# Minibinder variants against a Pectobacterium bacteriophage protein

The target is a bacteriophage protein from Pectobacterium.

Target sequence: MTQTNKASAFETFYSFMSQDTYDVFVQYIIEVWQSKLHFTGGSWNDWHPQVTDDLETPVYAVPDGDKVYDVRTPGGQIQVTTDAFGLSVTLYALRGVLLDIKDNRLPMMSDTEGKQIQDAFDDLLRYARAHAEANAITPEFGLDNSSYRDLATESVDDLLHQRALFANAIGEGAVKLGIIAEGTPLTMPQLLMVLGDIIECASRTLNKDSQNG

Starting binder: LNSPGMTKELIKELIDAASEAQAKLYDIQSKLDNGEKVTDEEYDEPFKKASSKLANVIKKIFS

The two are predicted to dock like this:
């Protein structure tokens, strides 16, 4: 019975949730699913848990079958796989639970449970950012993606990756100024060092100009 | 930094922009080292502003 085993895997991964919280989580999945699929009479058995090769990645719910889904985005209508759609639905449901925690609509929530839900959301979002269809899942989800960032806790590495555009501009300038070699990787410690070197070199130049006149 | 296009005003702008960017990165590093959350507003807005200012000054120097 594949449906029974699949439900067990999903329930097992999310067993840290209280029953009230889990019921809300599943209800959000069903509501978004029905909204996106024009499905009348939701059935939890019409989908399966997706378990990735990385056992640390949270289990997510994927519709049965090999359909392609039309998703409305600000840039137009695009098509996504059942895998990308299920990943989006699960992320949206976790966000919904986190908003309920923030608004105190889940009053039996412990601090430990809230942290674990936040961790699951953050881990699943990290997986989604590396997904082949990430552009459809994270920024072009068809829902306001800015809300993910309000709820997410990010690591230092994630913050640096997201800021790579700004680091690259500083790095290009530093190469032109002769402070670093072309192609030097810019980690957070190196970026701080480069900025310090720019300040020191420029300050020395300004002092020389003052002394000369 | 001995470029013919470097004026005292551009050098001061370079120091100001680099110092602002460095200060924001130190603040963020300190929060992360202490296990504190850093929101996008706390990180992106002031850091994006400082980095854009720095990029503009560098562009003026090498234009």
């Amino acid at each position: 019975m594949t449906q029974t085993n699949k439900a067990s895997a999903f329930e097992t991964f999310y067993s840290f949730m209280s029953q009230d919280t889990y019921d809300v989580f599943v209800q959000y999945i069903i509501e978004v699913w029905q909204s996106k699929l024009h499905f009348t009479g939701g059935s939890w058995n019409d989908w399966h848990p997706q378990v990735t090769d990385d056992l640390e990645t949270p289990v997510y719910a994927v519709p049965d079958g090999d359909k392609v889904y039309d998703v409305r985005t600000p840039g137009g209508q695009i098509q996504v796989t059942t895998d990308a759609f299920g990943l989006s639905v699960t992320l949206y449901a976790l966000r919904g639970v986190l908003l309920d925690i923030k608004d105190n609509r889940l009053p039996m929530m412990s601090d430990t449970e809230g942290k674990q839900i936040q961790d699951a959301f953050d881990d699943l979002l990290r997986y989604a950012r590396a997904h082949a269809e990430a552009n459809a899942i994270t920024p072009e989800f068809g829902l306001d993606n800015s809300s993910y960032r309000d709820l997410a806790t990010e690591s230092v590495d994630d913050l640096l990756h997201q800021r790579a555009l700004f680091a690259n501009a500083i790095g290009e300038g530093a190469v032109k100024l002769g402070i670093i070699a072309e192609g030097t990787p810019l980690t957070m410690p190196q970026l701080l060092m480069v900025l310090g070197d720019i300040i020191e070199c420029a300050s020395r130049t300004l002092n020389k100009d003052s002394q000369n006149g | 930094l001995n470029s013919p296009g470097m004026t005292k005003e551009l050098i001061k702008e370079l120091i100001d922009a680099a110092s602002e960017a460095q200060a924001k990165l130190y603040d963020i590093q300190s929060k992360l080292d202490n296990g504190e959350k850093v929101t996008d507003e706390e990180y992106d807005e002031p850091f994006k502003k400082a980095s854009s200012k720095l990029a503009n000054v560098i562009k003026k120097i090498f234009s």

All structures and binding effects described here are computed predictions, not measurements.

## The binder's two helices and N-terminal loop

The first mutant changes Tyr43 to Ile and Asp44 to Glu in binder helix 2, and predicted binding is about the same. Tyr43 rests against target Leu159; in a shifted pose, Ile43 keeps that contact and also reaches Asp158 and Gln162. Glu44 retains the charge of Asp44 but loses its salt bridge to target Arg149. Gains and losses may cancel, and the starting design remains the baseline.

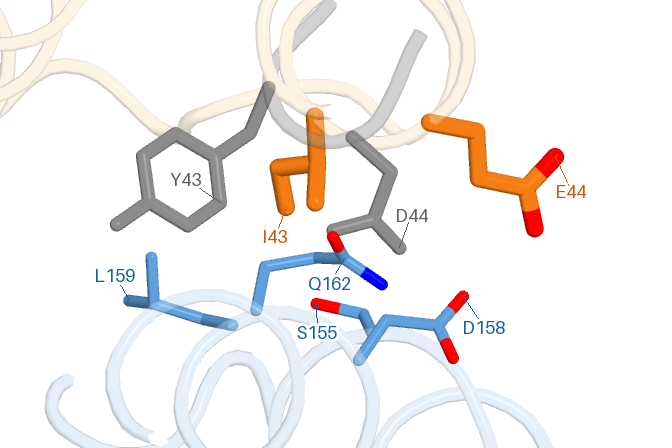
Tyr43 to Ile and Asp44 to Glu, with old side chains in gray, new ones in orange, and target Ser155, Asp158, Leu159 and Gln162 in blue. Dashes in these pictures mark polar contacts in a single prediction; the text counts only contacts that most of the models share.

Changing Ile15 to Asn in helix 1 is expected to hurt. The isoleucine lies against target Ala202 and Ser203, whereas the mutant cannot be placed reliably on the target. A polar amide is probably a poor substitute here, since burying it costs hydrogen bonds to water. Ile15 stays.

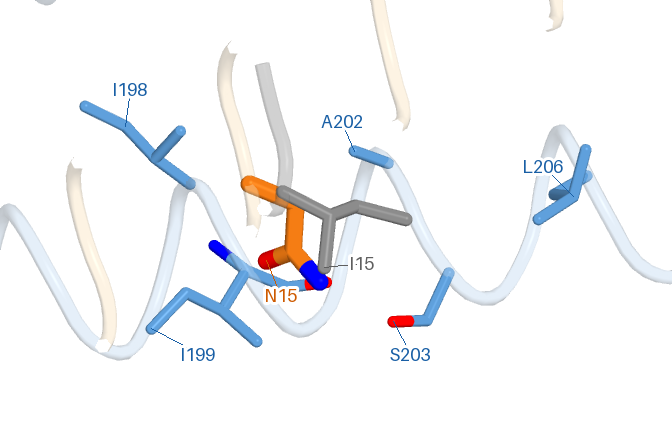
Ile15 to Asn, overlaid on the baseline pose beside target Ile198, Ile199, Ala202, Ser203 and Leu206.

With Leu1 to Lys in the N-terminal loop and Leu25 to Phe in helix 1, predicted binding is weaker. Both leucines have hydrophobic partners on the target: Leu177, Cys201 and Ala202 for Leu1, and Met188, Leu191 and Leu192 for Leu25. Either the new charge or the bulkier ring could be responsible, but the mutant has no dependable pose to inspect. Neither replacement is kept.

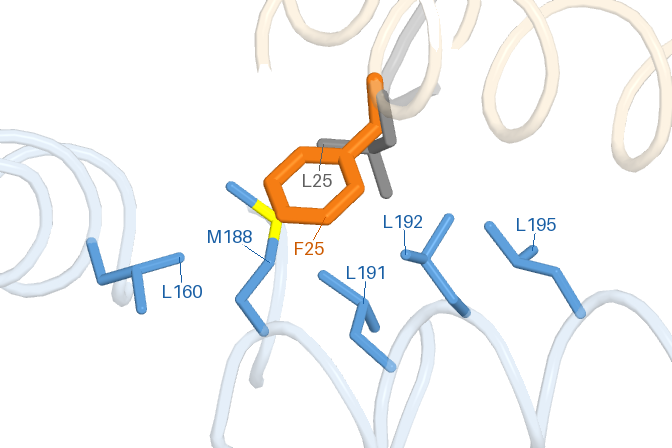
Leu25 to Phe, overlaid on the baseline pose among target Leu160, Met188, Leu191, Leu192 and Leu195.

Pairing Leu32 to Ala in helix 1 with Tyr43 to Ile has a roughly neutral predicted effect. Leu32 has no consistent partner, but the binder shifts so that Ala32 and Val38 meet target Leu151, while Ile43 stays against Leu159. Binder Leu1 loses target Leu177. The rearrangement brings no evident net benefit, so the baseline stands.

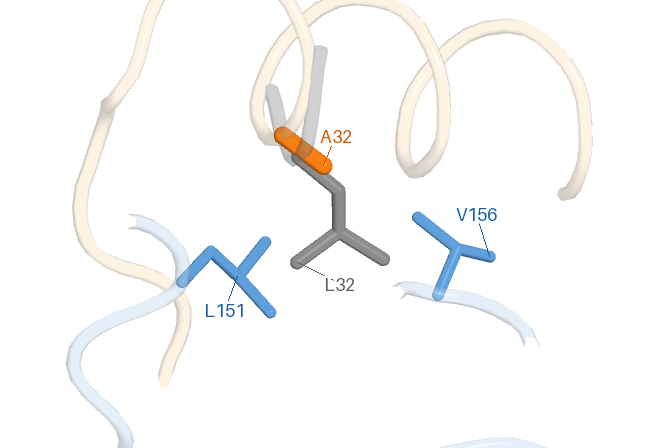
Leu32 to Ala in the mutant's pose, with target Leu151 and Val156.

The mutant carrying Gln22 to Ile in helix 1 and Asp40 to Tyr in helix 2 is expected to be a weaker binder. In the baseline, Gln22 lies along target Leu195 and Ile199, and Asp40 forms a salt bridge with Arg149 while sitting near the like charge of Glu154. The mutant's placement is too uncertain to assign contacts. A branched side chain at 22 or a large ring at 40 might fit badly, and both are dropped.

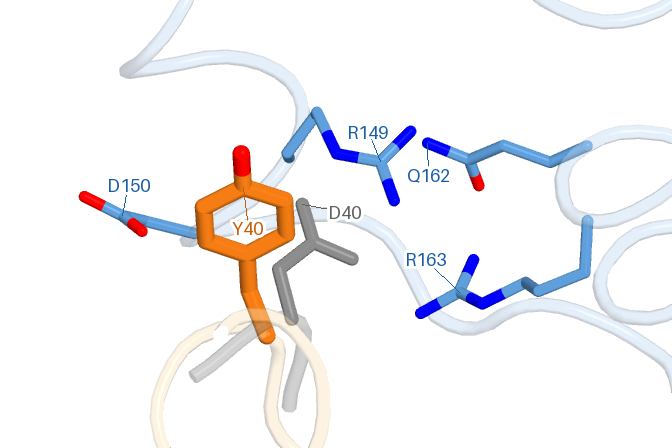
Asp40 to Tyr, overlaid on the baseline pose near target Arg149, Asp150, Gln162 and Arg163.

Shortening Ile11 to Ala in helix 1 leaves predicted binding essentially unchanged. Alanine still touches target Ala202, Thr205 and Leu206, and as the pose adjusts, binder Gln22 gains a hydrogen bond to the backbone of target Leu192. The extra bulk of isoleucine seems dispensable, though the baseline retains it.

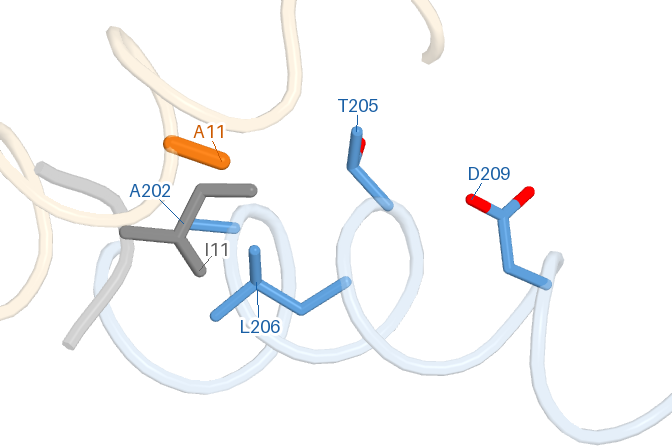
Ile11 to Ala, with target Ala202, Thr205, Leu206 and Asp209.

## The beginning of helix 2

Tyr43 to Phe is expected neither to help nor to hurt. The ring remains against target Leu159 and adds Arg163, while the shifted binder loses the contacts of its Leu1. The tyrosine hydroxyl appears unimportant, consistent with the tolerance of isoleucine here. The baseline is unchanged.

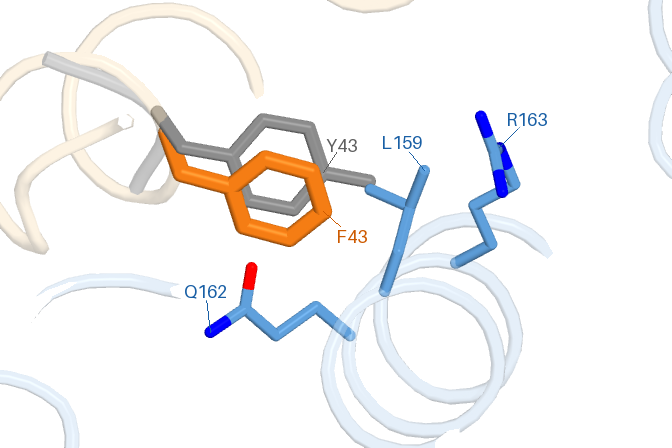
Tyr43 to Phe in the mutant's pose, with target Leu159, Gln162 and Arg163.

For Asp40 to Ser, predicted binding is stronger. Serine gives up the salt bridge to target Arg149, escapes the repulsion from Glu154 and hydrogen-bonds to Asp158. The binder also moves, bringing its Leu25 against target Phe166 and its Lys37 into a salt bridge with target Glu31. A small, neutral hydrogen-bond donor plausibly suits this acidic stretch; tyrosine also removes the charge, but is much larger and appears only alongside another replacement. This mutant becomes the baseline.

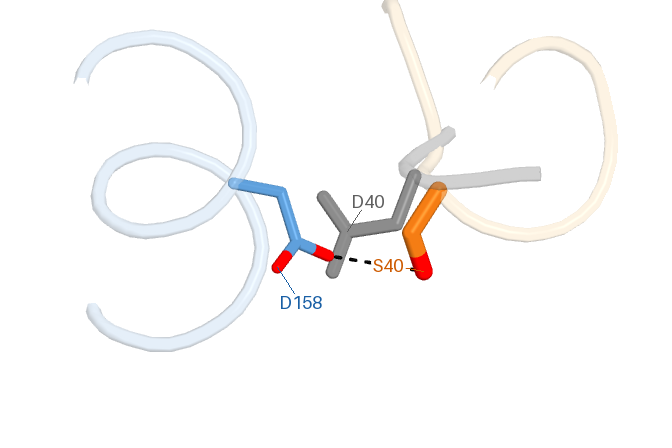
Asp40 to Ser in the mutant's pose, with target Asp158.

## Along the face of both helices

Gln29 to Leu in helix 1, together with Ile58 to Phe in helix 2, has a positive predicted effect. Gln29 only grazes target Gln19, Asp23 and Met188, whereas leucine settles against the nonpolar Met188, Pro189 and Leu192. Ile58 covers target Gly173, and phenylalanine extends from there to Leu177 and Ile198, presumably using the room that glycine leaves on the helix surface. Both appear to improve hydrophobic packing, though their contributions cannot be separated. Both enter the baseline.

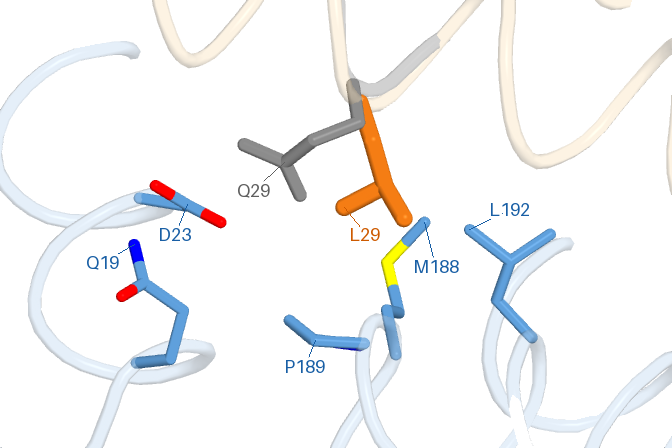
Gln29 to Leu, with target Gln19, Asp23, Met188, Pro189 and Leu192.

Combining Ala21 to Phe in helix 1 with Phe47 to Asp in helix 2 makes predicted binding far weaker. Both original residues touch target Phe166, and neither new one does. In the altered pose, Phe21 meets target Ile170, Leu191 and Leu195, Asp47 lies against Leu159, and binder Leu29 loses target Leu192. The large ring may displace the helix, and a carboxylate beside leucine is probably poorly solvated. Either could dominate, and the pair is discarded.

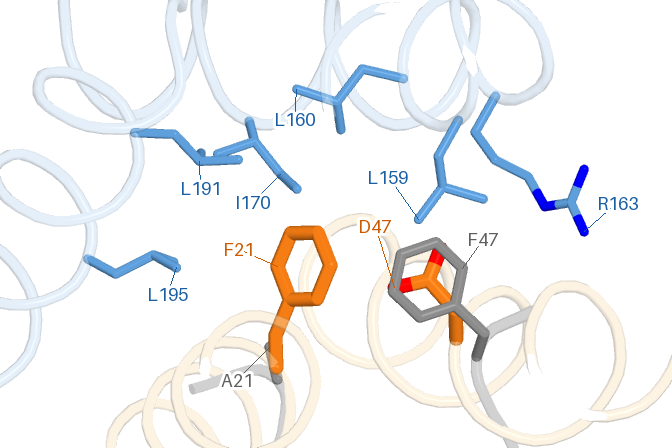
Ala21 to Phe and Phe47 to Asp in the mutant's pose, with target Leu159, Leu160, Arg163, Ile170, Leu191 and Leu195.

Combining Lys24 to Val in helix 1 with Phe47 to Ser is expected to give a stronger binder. Lys24 has no lasting contact, but valine reaches target Phe166. Ser47 stays beside that ring and turns the old contact with target Gln162 into a hydrogen bond. As the pose shifts, binder Ile28 meets target Gln162 and Met188, and binder Asp44 hydrogen-bonds to target His161. Position 47 evidently need not be aromatic in this setting, although neither replacement can be credited alone. Both are carried forward.

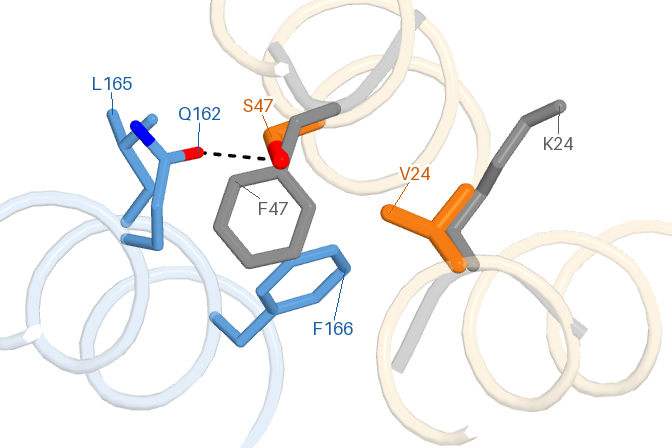
Lys24 to Val and Phe47 to Ser in the mutant's pose, with target Gln162, Leu165 and Phe166.

## Toward the helix ends

Leu32 to Ala, now on its own, makes little difference to predicted binding. In the current baseline Leu32 touches target Leu159, and alanine preserves the contact. The longer side chain seems to add little, but trimming it offers no advantage, so leucine stays.

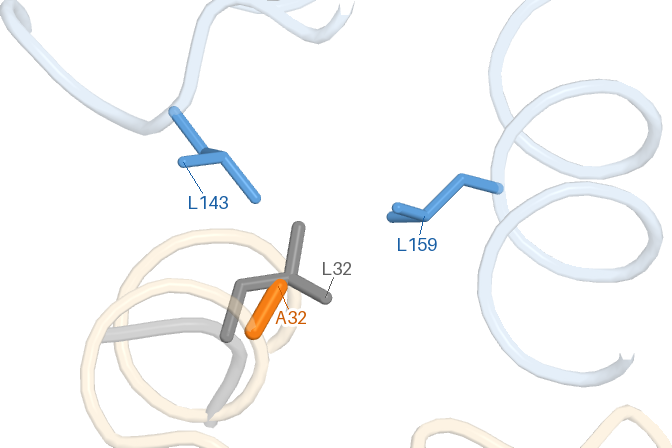
Leu32 to Ala in the mutant's pose, with target Leu143 and Leu159.

The predicted effect of Ile11 to Leu with Phe62 to Val is negative. Leu11 keeps the same target partners, Ala202, Thr205 and Leu206. At the end of helix 2, Phe62 spans target Lys176 and Leu177, whereas valine reaches only Lys176, and contacts gained elsewhere apparently do not compensate. Since position 11 tolerates alanine in the starting design, the lost ring is the likelier cause, though it is not tested alone. Neither replacement is adopted.

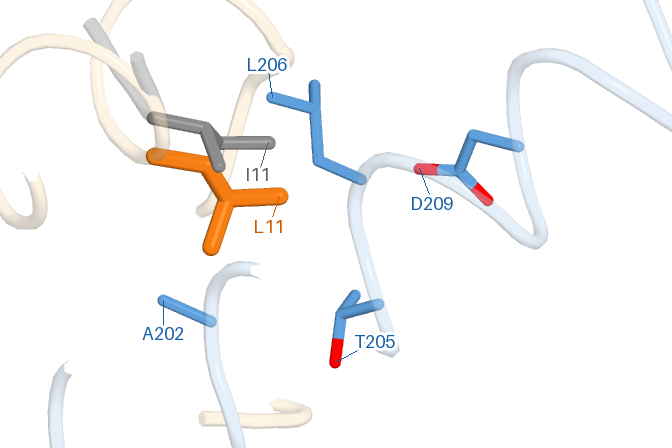
Ile11 to Leu, with target Ala202, Thr205, Leu206 and Asp209.

## The middle of helix 2

With Lys48 to Val, the mutant is expected to bind about as well as the baseline. Either side chain leans on target Leu165, suggesting that the aliphatic stem of lysine already supplies enough nonpolar surface. Elsewhere, binder Lys37 gains a hydrogen bond to target Gln34, while binder Ile28 loses target Gln162 and Met188. Lys48 is retained.

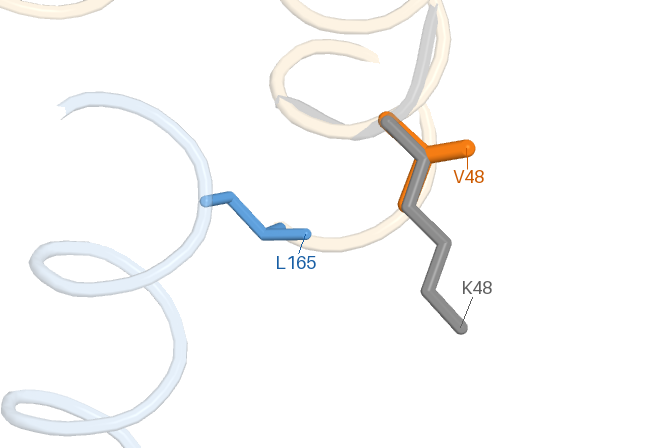
Lys48 to Val in the mutant's pose, with target Leu165.

Ala55 to Pro is expected to hurt severely. Proline still touches target Ala169, as alanine does, so the local contact does not explain the loss. However, proline lacks the amide hydrogen needed for regular helical bonding and may distort helix 2. Consistent with that, the pose shifts and hydrogen bonds from binder Ser40 to target Asp158 and from binder Asp44 to target His161 disappear. Ala55 stays.

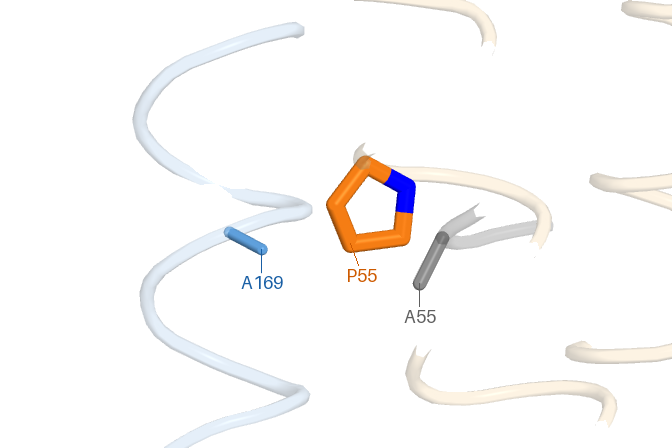
Ala55 to Pro, with target Ala169.

## The interface as a whole

The best design carries Lys24 to Val, Gln29 to Leu, Asp40 to Ser, Phe47 to Ser and Ile58 to Phe. Its predicted binding is far stronger than that of the start, and its interface is modelled with confidence.

Final binder: LNSPGMTKELIKELIDAASEAQAVLYDILSKLDNGEKVTSEEYDEPSKKASSKLANVFKKIFS

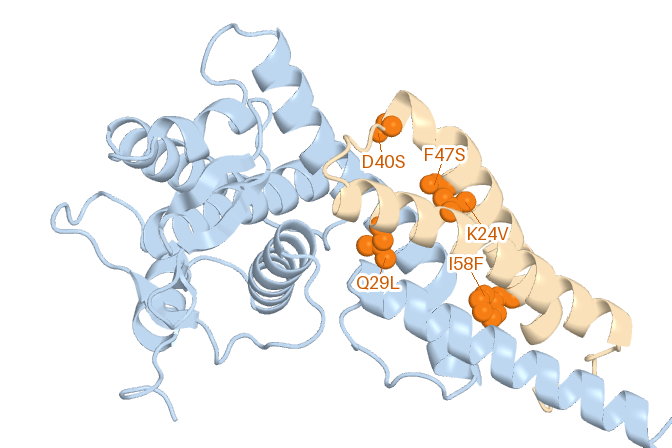
The final complex, with the target in pale blue, the binder in pale orange and side chains that differ from the start as orange spheres.

The predictions favor a largely hydrophobic face on helix 1: Ile15 against target Ala202, a small Ala21 and Val24 beside target Phe166, and Leu25 and Leu29 over target Met188 and Leu192. On helix 2, they favor aromatic residues at 58 and 62, covering target Gly173, Lys176 and Leu177. Earlier in that helix the preference turns polar, with Ser40, Asp44 and Ser47 hydrogen-bonding to target Asp158, His161 and Gln162. Binder positions 11, 32, 43 and 48 tolerate the nonpolar alternatives seen in the neutral mutants.

The clearest things to avoid are asparagine at 15, proline at 55 and, relative to serine, aspartate at 40. The predictions also disfavor mutants with added bulk at 21 or 25, a charge at 1 or 47, isoleucine at 22, tyrosine at 40 or a smaller residue at 62, but each of those warnings rests on paired replacements.